# Fitting a nanobody to a 2Fe-2S cluster binding domain

A binder for this site had to cover a patch of strands and loops where aromatic and aliphatic side chains lay among acids, bases and amides. The chemical problem was to bury the greasy groups without leaving their polar neighbours unsatisfied. The target was a 2Fe-2S iron-sulfur cluster binding domain-containing protein from a Saprospiraceae bacterium, possibly one domain of it. All structures and binding changes here were computed, not measured.

Target sequence: MEWLTVYIRDKNQIDHAIQIPNEASYSLMELLKASELPILGTCGGMALCASCHIYVHSENILPGMKDAEELLLDSLVNSQTNSRLSCQIPVGDYLDQLIIEIADQ

Starting nanobody: QVQLVESGGGLVQAGGSLRLSCAASRSTSDILLMGWYRQAPGKQRELVADIGRSGVTRYADSVKGRFTIARDNAKNTAYLQMNSLKPEDTAVYYCNAFDREQLGLTLWGQGTQVTVSS

Here is the predicted structure of the unmutated complex.
């Protein structure tokens, strides 16, 4: 099984590394939630809430935003040009060495 | 144990400039993210700017267009160029770092005072 490494600053400013399986049926949010890191991923992957908001600090080429993700991010006061919703990012090779920060609500 | 050393603070007139530096004590550390936060008296610490190892940057809205963050990966050093300073920029500026070799915590500097007089 291929494993990917993701580096995460959680909402308490604690720095982590996690190993995630390269399984495209999962979203990044689902693997973050399984790691027991402090994120609020209750939206079920439909881009309907801000609980999976992250900042991307690395130059990984991620799948592009769809309209629902873009619309929700545009409505958030703490959104930045490097914001994404982790529920909208499928697992794939492009996640290896990703550096992210969990956005604070 | 890696330590962060800030320098470059001081007293400056409004409209002036300062350049802050933050150097990690070990040049072989793998620093994934470096950033600057500031705390004014009676306020909470807030993000000013940060920069990833590959150069991805983020700026607080209050400093966009006036401050520029850069880093020298070979020296594990971040620089904050602060231009067009305003009295509202007066604060203690803290450096932090995401060190791949220091997981389970975030590294913070001791802080450097920036004072902007009107």
């Amino acid at each position: 099984m291929e494993w990917l490494t993701v580096y995460i600053r959680d909402k308490n400013q604690i720095d982590h590394a996690i190993q995630i399986p390269n399984e495209a049926s999962y979203s990044l949010m689902e693997l973050l939630k399984a790691s027991e890191l402090p994120i609020l991923g209750t939206c079920g992957g439909m881009a309907l809430c801000a609980s999976c908001h992250i900042y991307v600090h690395s130059e990984n080429i991620l799948p592009g935003m769809k309209d629902a993700e873009e619309l929700l991010l545009d409505s958030l006061v703490n959104s930045q040009t490097n914001s994404r919703l982790s529920c909208q990012i499928p697992v794939g090779d492009y996640l290896d060495q990703l550096i992210i920060e969990i956005a604070d609500q | 144990q890696v330590q962060l050393v800030e320098s470059g603070g001081g007293l400056v007139q409004a409209g002036g400039s300062l350049r802050l530096s933050c150097a990690a004590s070990r040049s072989t550390s793998d620093i994934l993210l470096m950033g600057w936060y500031r705390q004014a008296p009676g306020k909470q610490r807030e993000l000013v700017a940060d920069i990833g190892r590959s150069g991805v940057t983020r700026y607080a809205d209050s400093v966009k267009g006036r401050f520029t963050i850069a880093r020298d990966n070979a020296k594990n050093t971040a620089y904050l160029q602060m231009n067009s300073l305003k009295p509202e920029d007066t604060a203690v500026y803290y450096c932090n770092a995401f060190d791949r070799e220091q997981l389970g915590l975030t590294l913070w500097g001791q802080g450097t005072q920036v004072t902007v007089s009107s």

Residues are numbered sequentially along each chain, not by an antibody scheme. Each round made replacements in the template, the best design up to that point.

## Round 1: L33M, R100N and G104L

In the binder, Leu33 of CDR1 lay against target His57. In CDR3, Arg100 leaned on and hydrogen-bonded to target Tyr7, while Gly104 paired backbones with target Asp15. After L33M, R100N and G104L, the binder was predicted to hold the target far more loosely than the template did. No reliable complex emerged. Leucine may have strained the backbone pairing at position 104, but no replacement could be blamed individually.

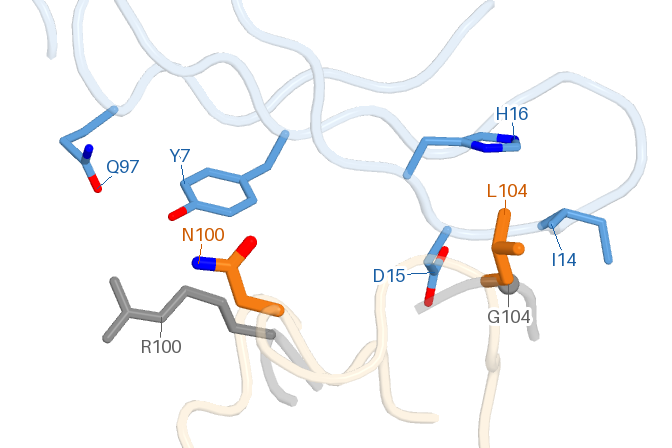
G104L and R100N, overlaid on the earlier pose near target Tyr7, Asp15 and His16, with old side chains gray, new ones orange and target residues blue. Throughout, dashed lines are the polar contacts of just the one model drawn; a bond that most other predictions lack is treated as absent in the text.

## Round 2: L105E

Binder Leu105, in CDR3, only grazed target Ile14 and Asp15. L105E was a predicted improvement for binding and entered the template. Glu105 settled against target Ile14, and binder Thr106 gained a backbone pairing with target Gln13, although binder Tyr37 lost its hydrogen bond to that glutamine. Glutamate may have suited this edge by offering methylenes to the isoleucine and a charged tip to water.

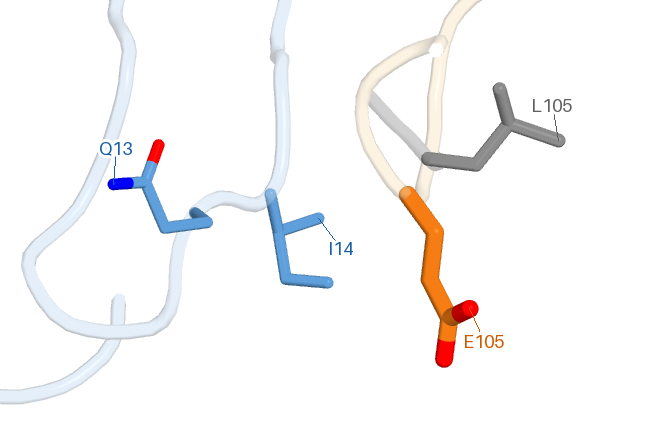
L105E beside target Gln13 and Ile14.

## Round 3: V56F

Binder Val56, in CDR2, rested against the target loop at His57 and Ser58. The sequence containing V56F was predicted to bind far more loosely. The ring met target Glu59 instead. Binder Tyr59 lost its backbone hydrogen bond to target Gln80, and binder Glu105 left target Ile14. Despite a new contact between binder Trp108 and target Gln13, the bulk seemed to have unseated the nanobody.

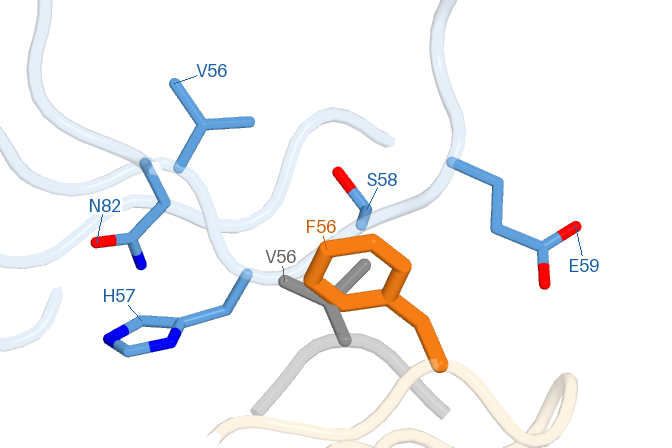
V56F beside target His57, Ser58 and Glu59.

## Round 4: F98G

Binder Phe98, in CDR3, spanned target Tyr7, Ile8, Arg9 and Asp15. When F98G was modeled, the complex was greatly destabilized, and no dependable binding geometry was found. Removing the ring probably emptied a central contact and made the loop more flexible.

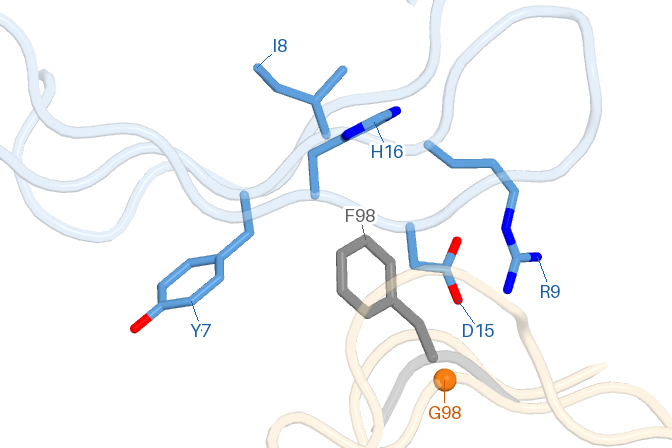
F98G overlaid on the earlier pose near target Tyr7, Ile8, Arg9 and Asp15.

## Round 5: L32K

Binder Leu32, in CDR1, sat against target Tyr7 and Ile99. The predicted interface after L32K was plausibly far less stable. Lysine kept both neighbours, but the binder lost its backbone bonds to target Gln80 and Gln13 and its contact with Ile14. A charge was probably costly on this hydrophobic patch.

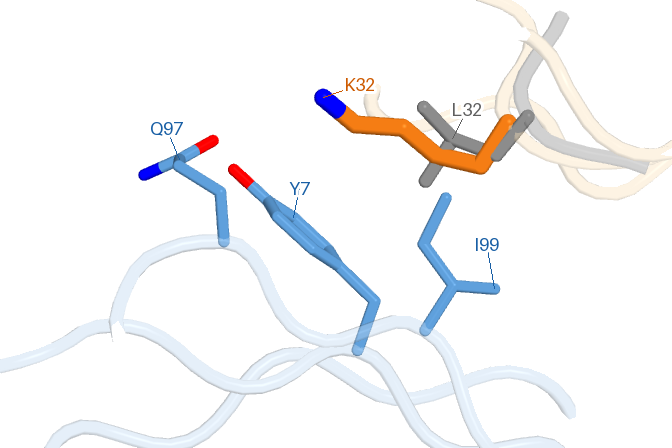
L32K beside target Tyr7, Gln97 and Ile99.

## Round 6: F98H

Binder Phe98 covered target Tyr7 through Arg9, along with Asp15. After F98H, the binder was expected to hold on far more loosely than the template. The model could not place it with confidence. A ring alone was apparently insufficient, perhaps because imidazole is smaller and more polar than phenyl.

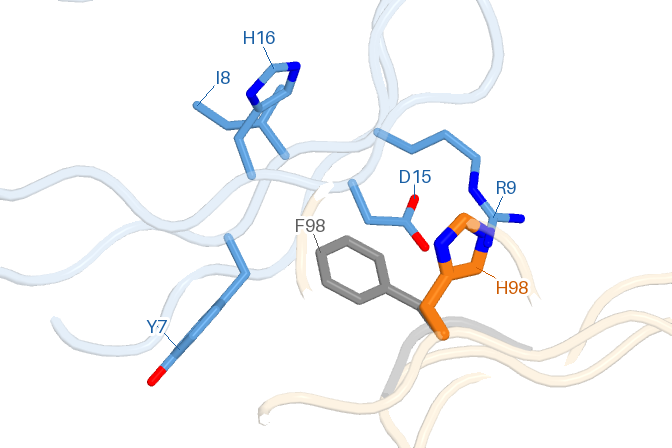
F98H overlaid on the earlier pose near target Tyr7, Arg9 and Asp15.

## Round 7: V56T

The methyl groups of binder Val56 lay by target His57 and Ser58. V56T was a predicted setback for binding. Threonine merely brushed target His57. Because the two side chains have nearly the same shape, the loss suggested that a hydroxyl was a poor substitute for a methyl here.

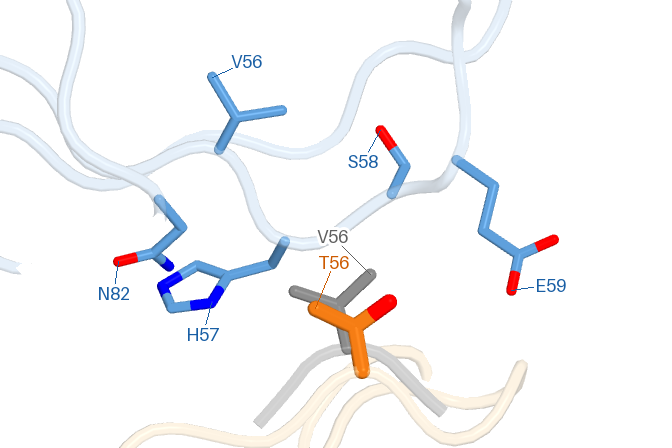
V56T beside target His57 and Ser58.

## Round 8: Y59F

Binder Tyr59, in CDR2, hydrogen-bonded to target Gln80 through its own backbone. The sequence containing Y59F bound with about unchanged tightness in the model, and the template kept tyrosine. The backbone bond survived, and binder Val56 added a contact with target Glu59. The phenolic hydroxyl appeared dispensable.

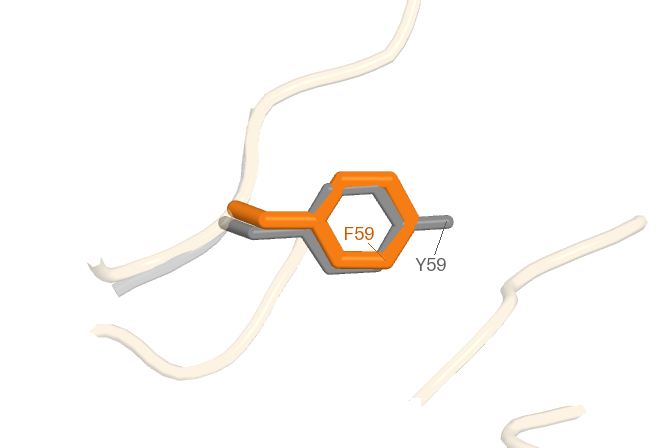
Y59F, with no target residue close enough to be drawn.

## Round 9: F98M

The ring of binder Phe98 contacted target Tyr7, Ile8, Arg9 and Asp15. When F98M was modeled, the complex was essentially unaffected, and phenylalanine stayed. Methionine retained target Arg9 and Asp15 while exchanging Tyr7 and Ile8 for Ile99. A long, flexible, nonpolar chain could apparently stand in for the ring.

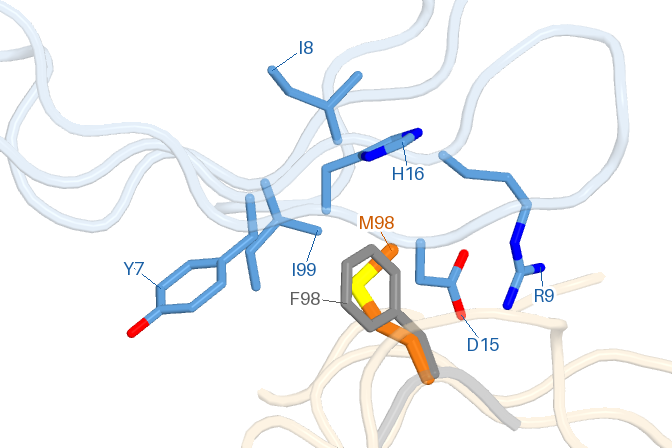
F98M among target Tyr7, Arg9, Asp15 and Ile99.

## Round 10: G52L

Binder Gly52, in CDR2, made only glancing contact with target His57. The computed interface after G52L was plausibly much less stable, with no trustworthy arrangement of the two chains. There was probably no room for leucine where the loops approached, or the binder loop needed glycine's backbone freedom.

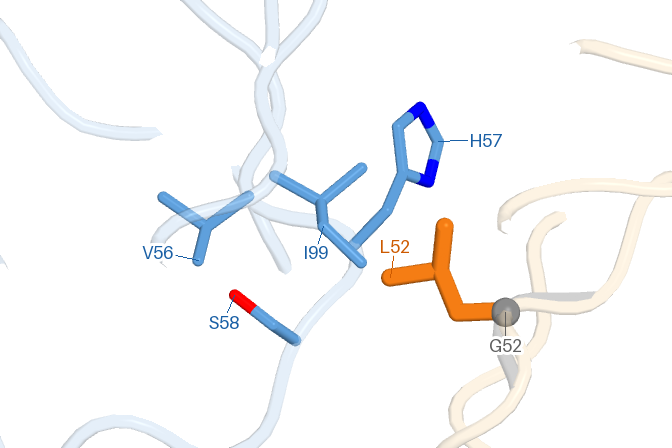
G52L overlaid on the earlier pose near target Val56, His57, Ser58 and Ile99.

## Round 11: S54Y

Binder Ser54, in CDR2, touched target Glu59. After S54Y, the binder was predicted to grip more loosely than the template. Tyrosine reached the same glutamate and found no new partner, while CDR3 lost its contact with target Ile14 and its backbone pairing with Gln13. The larger residue may have tilted the binder.

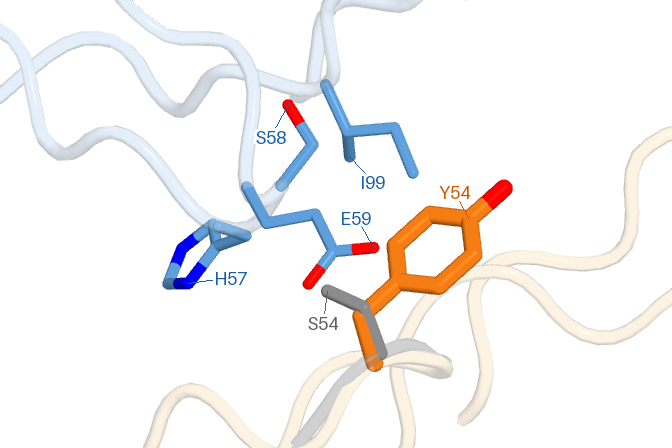
S54Y beside target His57, Ser58 and Glu59.

## Round 12: R53N

Binder Arg53, in CDR2, had no consistent partner on the target. R53N was a computed improvement for binding and was carried forward alongside L105E. Asparagine just skimmed target Ile99, too little to explain the gain. Shedding a long, unpaired cation may have let the loop sit more comfortably.

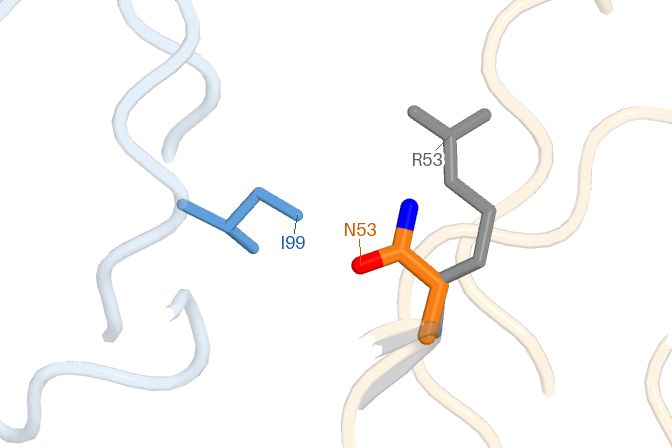
R53N beside target Ile99.

## Round 13: V56F

With Asn53 now in the template, binder Val56 still lay against target His57 and Ser58. The sequence containing V56F was predicted to bind far more loosely here too. The ring turned to target Asn82. The binder gained contacts with target Gln13 but lost those with Gln80 and Ile14, as well as the hydrogen bond from its Thr106 to target Arg9. Excess bulk remained the likely cause.

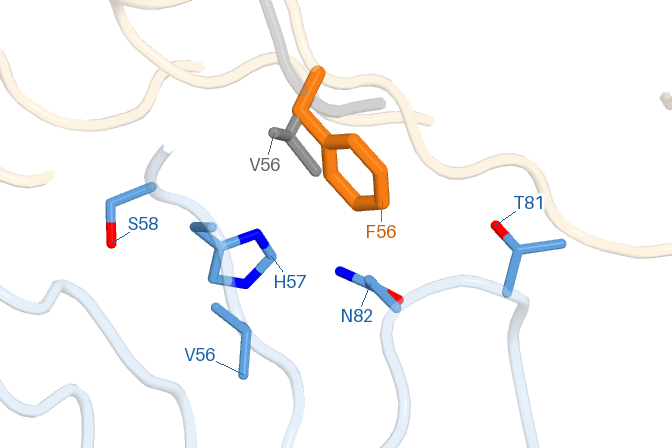
V56F beside target His57, Ser58, Thr81 and Asn82.

## Round 14: V56L, Y59E and A97D

Binder Val56 contacted target His57 and Ser58, binder Tyr59 bonded to target Gln80, and binder Ala97 in CDR3 lightly touched target Arg9 and Asp15. When V56L, Y59E and A97D were modeled together, the complex was destabilized. Leu56 only grazed target His57, and Glu59 had no lasting partner. The backbone of Asp97 bonded to target Arg9, but binder Thr106 traded that arginine for the backbone of target Gln13, and Glu105 left target Ile14. The losses apparently outweighed the gains, though their source was not isolated.

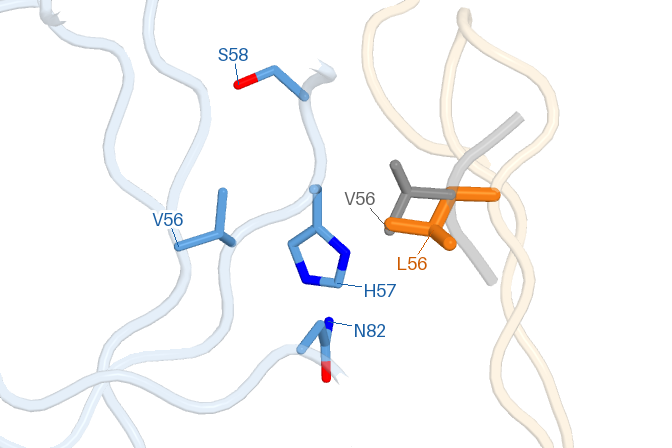
V56L beside target His57, Ser58 and Asn82.

## Round 15: F98D, G104E and E105L

In CDR3, Phe98 covered target Tyr7, Ile8, Arg9 and Asp15, Gly104 paired with the backbone of target Asp15, and Glu105 touched target Ile14. The predicted interface after F98D, G104E and E105L was plausibly far less stable. No credible complex formed. The combination removed the ring, put new acids near target Asp15 and reversed an earlier gain, and each could have contributed.

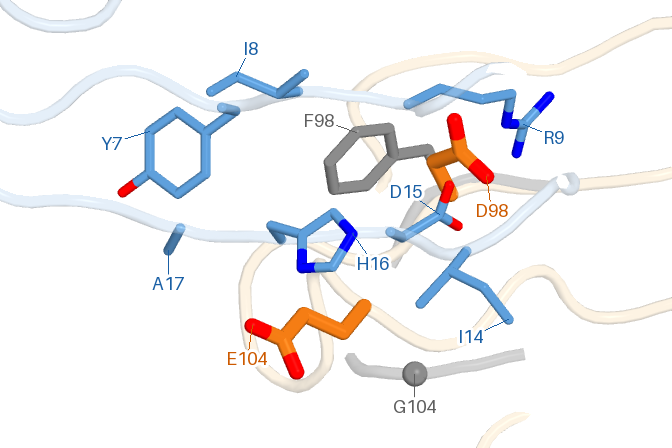
F98D and G104E overlaid on the earlier pose near target Tyr7, Arg9 and Asp15.

## Round 16: N96Y, L103A and G104E

Also in CDR3, Asn96 hydrogen-bonded to target Arg9, Leu103 lay across target Asp15, His16 and Ala17, and Gly104 paired with Asp15. After N96Y, L103A and G104E, the binder was predicted to hold on far more loosely than the template. Its position became uncertain. Losing an amide partner, trimming hydrophobic cover and placing acid beside acid were all possible causes.

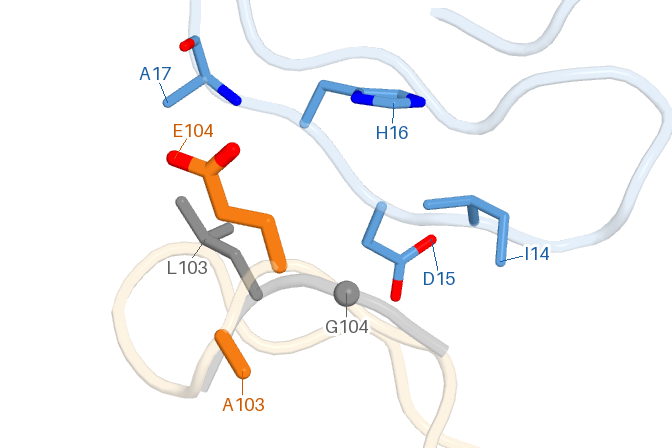
G104E and L103A overlaid on the earlier pose near target Asp15, His16 and Ala17.

## Round 17: V56A, R58V and T106S

In CDR2, Val56 touched target His57 and Ser58, while Arg58 lay against target Tyr55 and Gln80 and formed a salt bridge with target Glu101. In CDR3, Thr106 bonded to target Arg9 and both touched and paired backbones with target Gln13. Together, V56A, R58V and T106S were a predicted improvement for binding, and all entered the template.

Ala56 met target Asn82, and Val58 kept target Tyr55 and Gln80 without the salt bridge. Ser106 let go of target Arg9 but kept the Gln13 pairing and added a bond to that residue's backbone. Binder Leu33 and Tyr37 now engaged target Arg9, with Tyr37 also touching Gln13. Smaller side chains may have allowed closer seating, although no single replacement could be credited.

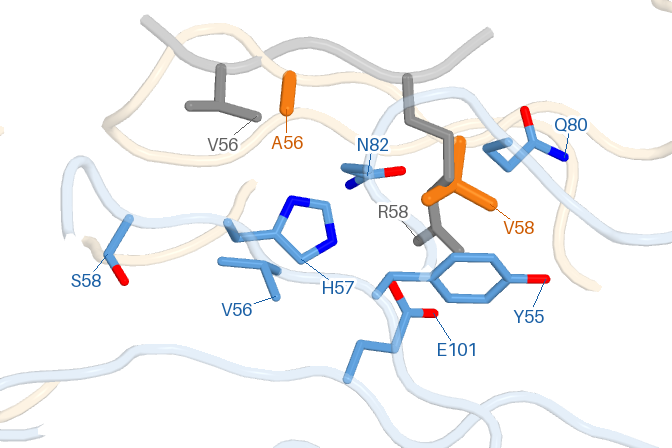
R58V and V56A near target Tyr55, His57, Gln80, Asn82 and Glu101.

## Round 18: F98L

In the updated template, binder Phe98 still spanned target Tyr7, Ile8, Arg9 and Asp15. The sequence containing F98L was predicted to bind far more loosely. Leucine retained only Asp15. Binder Arg100 bonded to target Tyr7 and Gln97, and binder Leu103 reached Tyr7, but the Ile14 contact and Gln13 backbone pairing disappeared. Hydrophobicity was apparently not enough: branched leucine probably lacked the reach of phenylalanine or methionine.

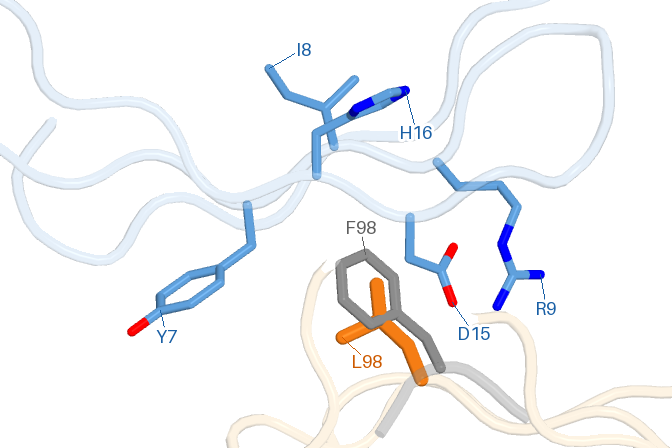
F98L among target Tyr7, Ile8, Arg9 and Asp15.

## Round 19: L33Y

Binder Leu33 now contacted target Arg9 and His57. When L33Y was modeled, the complex was strongly destabilized. Tyrosine kept both neighbours, added target Ile99 and hydrogen-bonded to Arg9, as did the backbone of binder Ala97. However, binder Tyr37 lost that arginine, and CDR3 lost the Ile14 contact and Gln13 pairing. The ring seemed to gain local contacts by disturbing the wider fit.

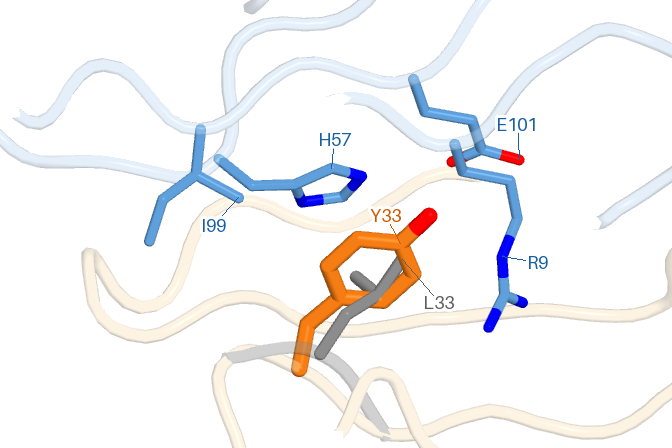
L33Y among target Arg9, His57, Ile99 and Glu101.

## The resulting design

The best design came from round 17 and carried R53N, V56A, R58V, L105E and T106S. It was predicted to bind far better than the starting nanobody, with a confidently modeled interface.

Final sequence: QVQLVESGGGLVQAGGSLRLSCAASRSTSDILLMGWYRQAPGKQRELVADIGNSGATVYADSVKGRFTIARDNAKNTAYLQMNSLKPEDTAVYYCNAFDREQLGESLWGQGTQVTVSS

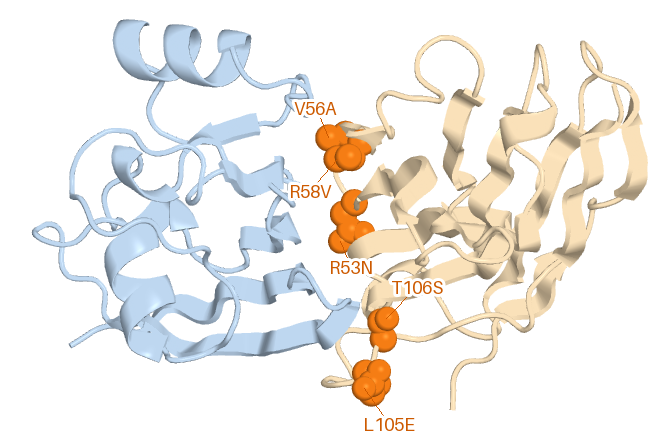
The whole final complex, with the target pale blue, the binder pale orange and side chains that differ from the start as orange spheres.

## What this target asks of a binder

On the target's strands, the predictions favored a large nonpolar residue at binder position 98 over target Tyr7, Ile8, Arg9 and Asp15. Phenylalanine served and methionine roughly matched it, whereas glycine, histidine and leucine did not. They also favored binder Leu32 against target Tyr7 and Ile99, and Leu33 against target Arg9 and His57, with binder Tyr37 and Asn96 bonding to that arginine.

Along the strand edge, the favored arrangement paired binder Gly104 and Ser106 with the backbone of target Asp15 and Gln13, and set binder Glu105 against target Ile14. Gly104 looked worth keeping, though it was only ever replaced in combinations.

Against the target's His57 loop, the predictions favored a compact CDR2, with Gly52, Asn53 and Ser54 all bonding to that histidine through their backbones. Binder position 56 suited a small nonpolar residue, and valine at 58 was compatible with target Tyr55 and Gln80 without a salt bridge.

The models disfavored charge at binder position 32, a hydroxyl at 56, and added bulk at 33, 52, 54 or 56. New local contacts were a poor bargain when they came at the expense of the binder's hold on target Gln13 and Ile14.